Q: The target is restriction endonuclease subunit S from Thiolapillus sp.

Target sequence: RMSGKEAKAVVPKLRFPEFREAGAWEEKEVGEIFKVTRGEVLSMRLVSDMPSETTPYPVYSSQTKNNGLSGYYSDFLYENAITWTTDGANAGDVNYRPGKFYCTNVCGVLINNDGYANVFIAELLNTITRKHVSYIGNPKLMNGVMAKIKIILPPLPEQQKIAHCLSSLDEVIGLQAKKVQALKQHK

Starting minibinder: MVNISKLSDEQLLKFVRKNKKNPDFIIFLSVIIEAQGGDVDEFLEFIESDDDDDFRRFRRRRRR

Structure prediction before any mutation:
């Protein structure tokens, strides 16, 4: 039925009704979808702890605390993009970064202005990237390796629906996590 | 932003149990499981087996 030469395509077992006729999900390499680039060196002396009118832009780096948020800066490098940690113990950690932001040179950046840079794709990648991290010496997930990672993804409109559902769940989960943290601090 | 991939098993199980009758939630989780190479059939068996008797009893009590 299928030739052995067709691109990998998957019809999901469950699908939102409005996408029943949208066709199969397709396998693509990250590098086919995204421009794969990197952040820039920034002295932490120049980074403020709190946002202000003069330092409004978040700065992301490799730390696990606050999903890598290191502070705020007066300039930005990217907007509405996906970052991953390229080096160190947290290599392979993937996050969607809404709005204008700066990130340091230990972050790789995936850029796509057609809508592929979204929270669904970031979450999907975050479940995959660790198996591609090299643990010879300092853990690494370099741009060339990231670009060759294969993902199976729906058409953009379906991605937007999934991303919207994720945002709704994140609000509920975030509120529950804050309640637990507040109870611990009460002691 | 809270990442679904970073939830504890306890947090995720609570969400599944709270939302297992919501088709959007079930589709969303099956999509994530499938994208990770997981067993969507095993997930669906978990969801369906828990609710059939409760759902049928609910429908019998209400005129529909």
């Amino acid at each position: 039925r299928m030739s052995g030469k067709e691109a990998k395509a998957v019809v999901p077992k469950l699908r939102f009704p409005e996408f029943r006729e949208a066709g199969a999900w397709e396998e693509k390499e990250v590098g086919e979808i995204f421009k794969v680039t990197r952040g820039e060196v920034l002295s932490m002396r120049l980074v403020s702890d709190m946002p202000s009118e003069t330092t409004p832009y978040p700065v992301y780096s490799s730390q696990t605390k606050n999903n890598g948020l290191s502070g705020y800066y007066s300039d930005f490098l990217y907007e509405n993009a996906i970052t991953w940690t390229t080096d160190g113990a947290n290599a392979g950690d993937v996050n969607y970064r809404p709005g204008k932001f700066y990130c340091t040179n230990v972050c790789g950046v995936l850029i796509n202005n057609d809508g592929y840079a979204n929270v669904f794709i970031a979450e999907l990648l975050n479940t995959i990237t660790r198996k591609h991290v090299s643990y010879i010496g300092n853990p690494k997930l370099m741009n060339g390796v990231m670009a060759k990672i294969k993902i199976i993804l729906p058409p953009l409109p379906e991605q937007q629906k999934i991303a919207h559902c994720l945002s709704s769940l994140d609000e509920v989960i975030g509120l529950q996590a804050k309640k637990v943290q507040a109870l611990k601090q009460h002691k | 932003m809270v990442n679904i991939s970073k939830l504890s098993d306890e947090q995720l199980l609570k969400f599944v149990r709270k939302n297992k009758k919501n088709p959007d939630f079930i589709i969303f989780l099956s999509v994530i499981i499938e994208a990770q190479g997981g067993d969507v059939d095993e997930f669906l068996e978990f969801i369906e087996s828990d609710d059939d008797d409760d759902f049928r009893r609910f429908r019998r009590r209400r005129r529909r």

All structures and effects on binding here come from computational prediction, not measurement. What does the binder substitution D24L do?

A: D24 lies in the binder's second helix, with no assignable contacts because the starting design has no reliable placement on the target. The variant scores below it. Its placement is just as uncertain, so contacts cannot explain the drop.

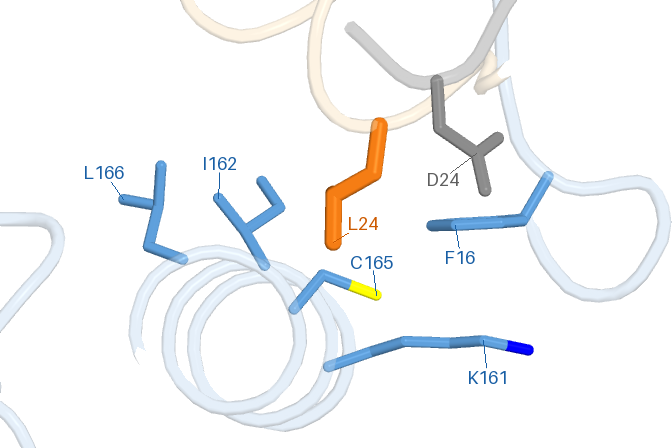
D24L near target F16, K161, I162, C165 and L166, with the old binder overlaid on the new pose, the old side chain gray, the new one orange and target residues blue. Here and below, any dashes link polar atoms that lie close in one sampled model; some don't hold up in repeat predictions, and the text doesn't count them.

Q: What about F15L with I32L?

A: These sit in the first and second helices, again without known partners. The pair is predicted to stabilize the complex, making this variant the parent, the design on which further substitutions build. The binder now has a defined position, with L15 against target L169 and I173, and L32 against target F120. Leucine's shape may suit these hydrophobic helical surfaces, though neither substitution can be credited alone.

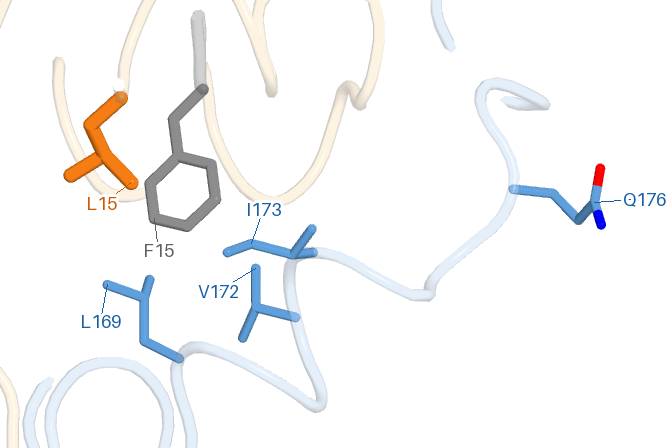
F15L beside target L169, V172, I173 and Q176.

Q: How does Q36S fare?

A: Q36, in the second helix, rests against target L124 and T127. The variant scores about level with the parent and is not kept. Serine leaves L124 but hydrogen-bonds to T127, perhaps an even trade.

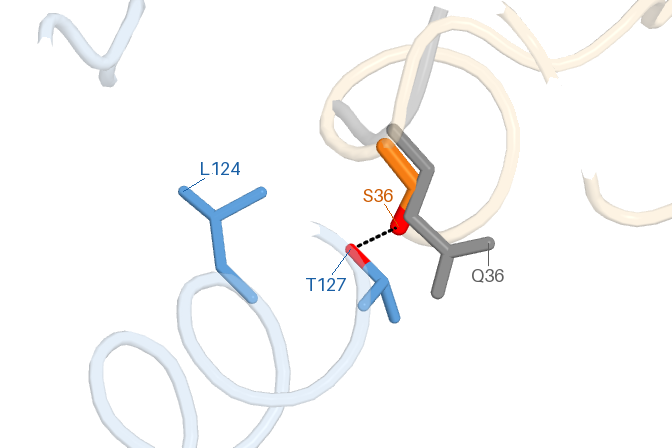
Q36S with target L124 and T127.

Q: And I27Q together with I47M?

A: I27, in the second helix, lies against target R15 and F16, while I47, in the third, has no consistent partner. This variant is predicted to destabilize the complex severely, and the binder no longer docks reliably. A polar amide may be a poor replacement for hydrophobic packing beside F16, although I47M could contribute.

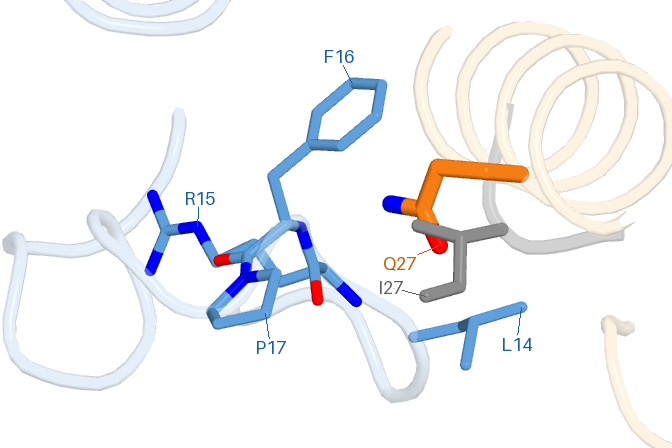
I27Q near target L14, R15, F16 and P17.

Q: What happens with K6D and P23V?

A: The binder's loop residue K6 forms a salt bridge with target D93 and hydrogen bonds with N67 and N95. P23, in the binder's second helix, makes no lasting contact. The pair is predicted to diminish binding, and the placement becomes uncertain. Aspartate would put a negative charge near D93, a plausible cause, but the effect of removing proline cannot be separated out.

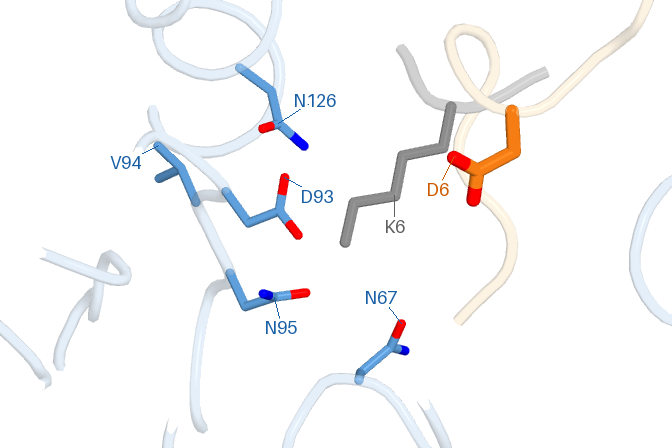
K6D with target N67, D93, V94, N95 and N126.

Q: What do K21L and F28L do?

A: K21 is a loop residue without a regular partner, and F28, in the second helix, meets target I162, C165 and L166. The variant scores far above the parent and replaces it. L21 still has no steady contact, L28 keeps C165 and L166, and binder S5 now touches target E123. The smaller leucine may seat the helix more comfortably than phenylalanine, but the gain belongs to the pair.

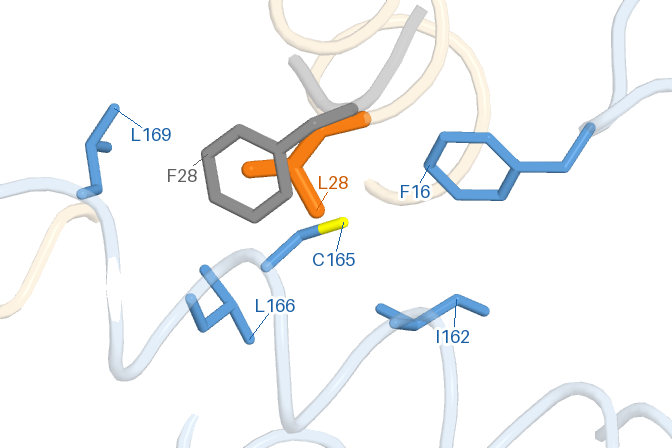
F28L among target F16, I162, C165, L166 and L169.

Q: How about A35S?

A: A35, in the second helix, nestles against target W25 and L124. Serine is predicted to diminish binding sharply. It keeps both neighbors and adds target F120, so the likely cost is placing a hydroxyl in hydrophobic surroundings.

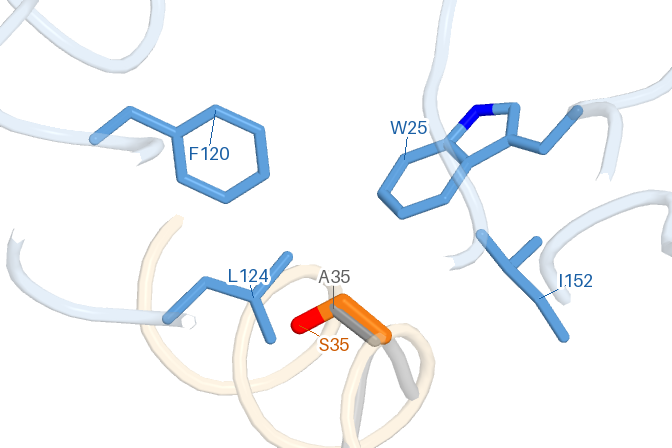
A35S beside target W25, F120, L124 and I152.

Q: What comes of K6L with S30V?

A: K6 still engages target D93, N67 and N95, and S30, in the second helix, touches target L14. The variant scores far below the parent and has no dependable pose. Leucine cannot make lysine's polar interactions, which would fit the K6D result, though valine might also crowd L14.

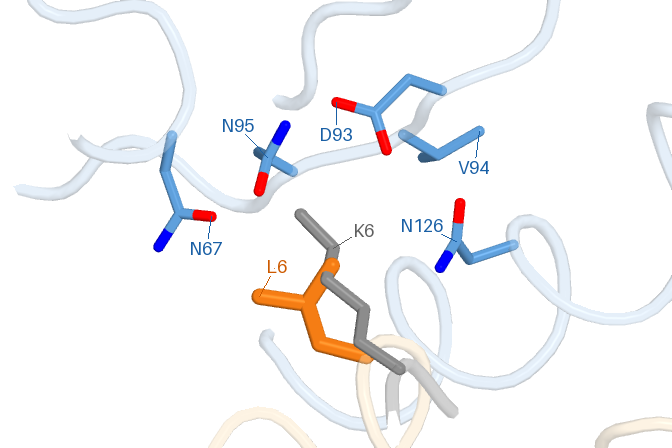
K6L, overlaid on the earlier design's pose, with target N67, D93, V94, N95 and N126.

Q: And L28I?

A: L28 contacts target C165 and L166. Its isomer is predicted to destabilize the complex. Isoleucine retains both contacts and binder V31 gains target F120, so the contacts offer no clear explanation. Branching next to the backbone may suit this helical site less well.

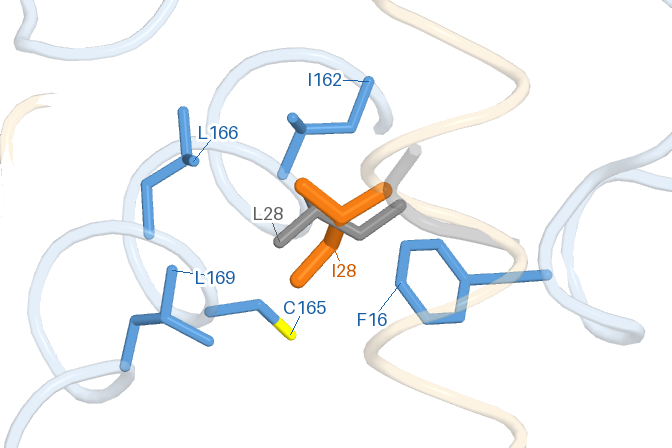
L28I with target F16, I162, C165, L166 and L169.

Q: What about N3D plus A35Y?

A: The loop residue N3 only grazes target N67 and E123, while A35 sits against target W25 and L124. Together the substitutions are predicted to diminish binding greatly, and no convincing placement remains. Tyrosine is probably too large for alanine's space, and aspartate may also be repelled by E123.

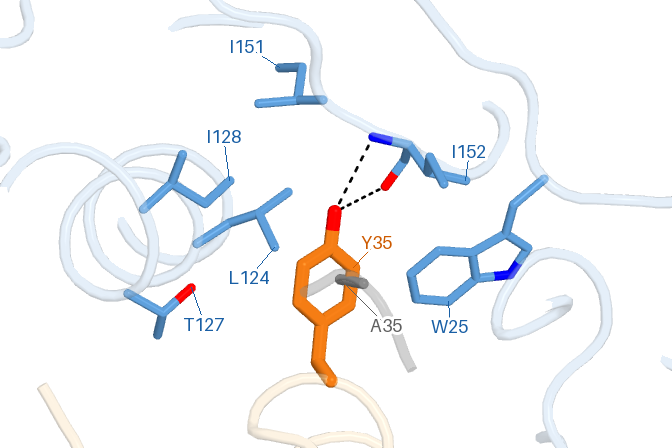
A35Y near target W25, L124, T127, I128, I151 and I152.

Q: How do F25Q and S30G fare?

A: In the second helix, F25 leans on target L169 and S30 on target L14. This variant scores far below the parent. Glutamine still reaches L169, but glycine hardly meets L14. Despite gains elsewhere, including a salt bridge from binder D24 to target K161, binder K6 loses its hydrogen bonds to target N67 and N95. Reduced hydrophobic packing and a helix loosened by glycine could both matter.

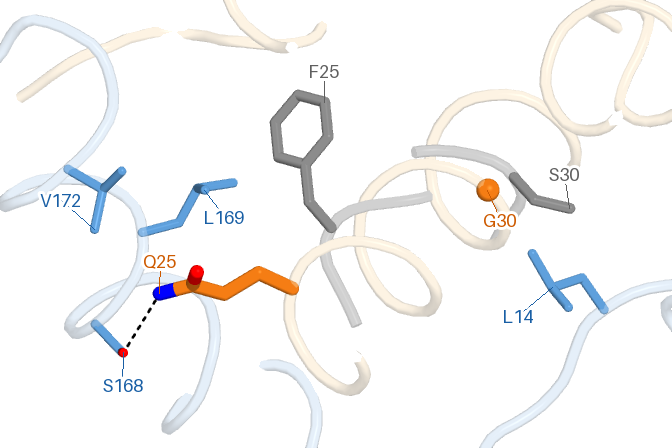
F25Q and S30G with target L14, S168, L169 and V172.

Q: What is the effect of E34W with A35V?

A: E34, in the second helix, touches target V10 and P12 and hydrogen-bonds to the K13 backbone. Binder A35 meets target W25 and L124. The pair is predicted to destabilize the complex substantially. Tryptophan spreads over target V10, V11, P12 and W25, and valine keeps alanine's partners, but the binder shifts and its I4 and S5 lose their hydrogen bonds to target E123. The added bulk may push it out of position.

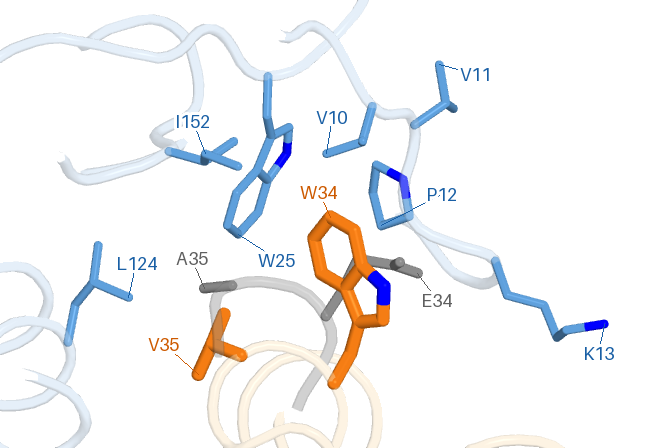
E34W and A35V with target V10, V11, P12, K13, W25, L124 and I152.

Q: And V31A?

A: V31, in the second helix, contacts target W25 and I162. Alanine is predicted to boost binding, and this variant becomes the parent. A31 keeps only I162, but binder L28 gains target F16 and I162, and binder N3 hydrogen-bonds to target E123. Binder E34 gives up its bond to target K13, and Q36 its packing against target T127. A smaller side chain may let the helix settle more snugly.

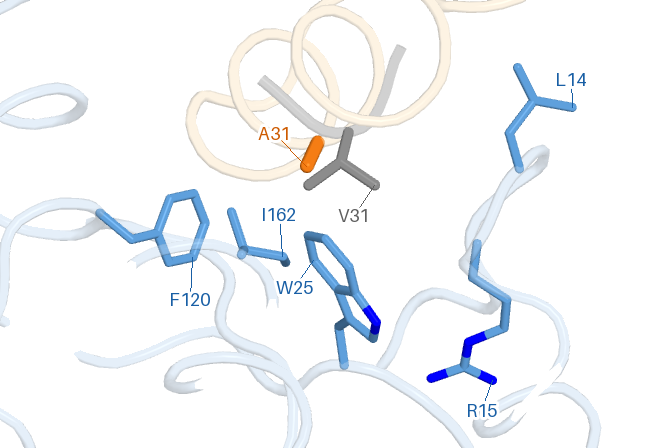
V31A among target L14, R15, W25, F120 and I162.

Q: What happens with N19D and F25I?

A: N19, in the first helix, and F25 both touch target I173 in this parent. The variant scores below it. D19 merely brushes target Q176 and I25 lies against target L169, while binder A31 and A35 lose target I162 and F120, respectively. Withdrawing from hydrophobic I173 may outweigh new contacts near the binder's N-terminus.

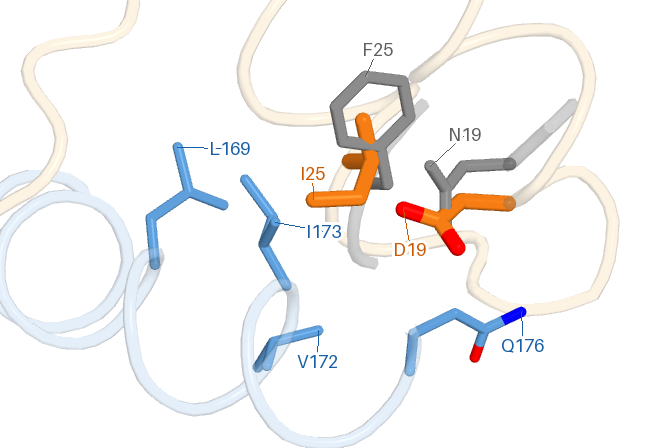
F25I and N19D beside target L169, V172, I173 and Q176.

Q: How about L21K with L28M?

A: L21 has no persistent partner, whereas L28 fits among target F16, I162, C165 and L166. The combination is predicted to diminish binding. K21 finds no steady partner either, M28 retains only C165 and L166, and binder A35 loses a backbone hydrogen bond to target I152. Flexible methionine may fill this site less well, though restoring lysine could also count.

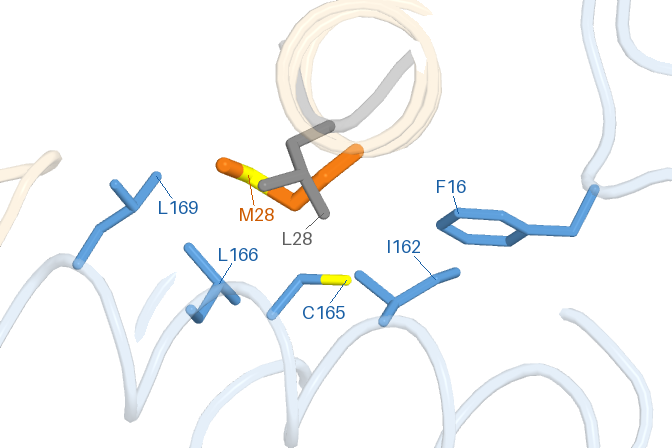
L28M with target F16, I162, C165, L166 and L169.

Q: And L28M with L32I?

A: L28 has those same partners, and L32 lies against target F120, E123 and L124. The variant scores far below the parent. M28 again keeps only C165 and L166, I32 meets target F120 and L166, and the bond from binder A35 to target I152 again disappears. Since the other L28M variant suffers less, isoleucine at 32 probably adds to the penalty, although the two also differ at position 21.

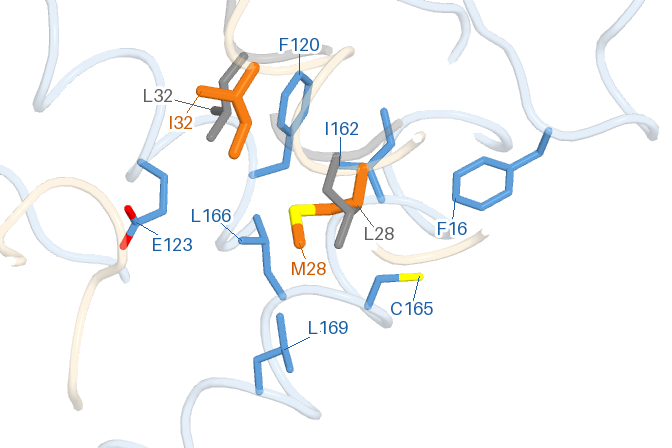
L28M and L32I with target F16, F120, E123, I162, C165, L166 and L169.

Q: Which design comes out best overall?

A: The one carrying F15L, K21L, F28L, V31A and I32L, which scores far above the start and has a confidently predicted interface.

Its sequence: MVNISKLSDEQLLKLVRKNKLNPDFIILLSALIEAQGGDVDEFLEFIESDDDDDFRRFRRRRRR

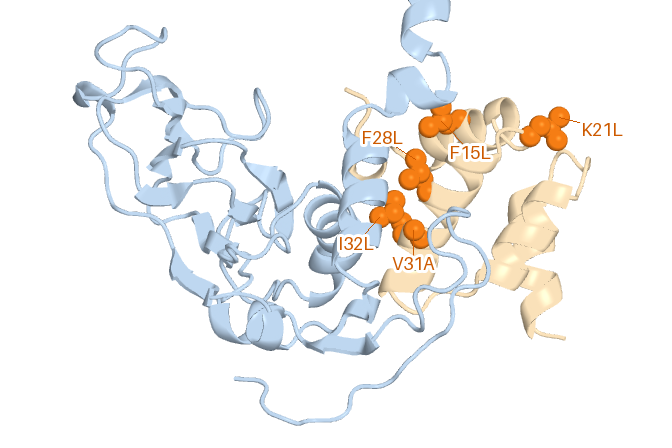
The whole final complex, with the target pale blue, the binder pale orange and side chains that differ from the start as orange spheres.

Q: What does this target want from a binder?

A: The predictions favor a closely fitted hydrophobic face on the second helix. Binder L28 sits among target F16, I162, C165 and L166, binder L32 against target F120 and L124, and binder I27 against target R15 and F16. Leucine is preferred to isoleucine at 28, and paired substitutions suggest the same at 32. Positions 31 and 35 favor alanine, which scores above valine at the former and far above serine at the latter.

Around this core, binder L15, N19 and F25 cover target I173. The binder's N-terminal loop supplies polar contacts, with N3, S5 and the I4 backbone hydrogen-bonding to target E123, and positively charged K6 pairing with target D93.

The predictions disfavor a hydroxyl at 35. With less certainty, because those substitutions come in pairs, they also argue against bulk at 34 and 35, methionine or phenylalanine at 28, glutamine at 25 or 27, and replacing K6 or S30.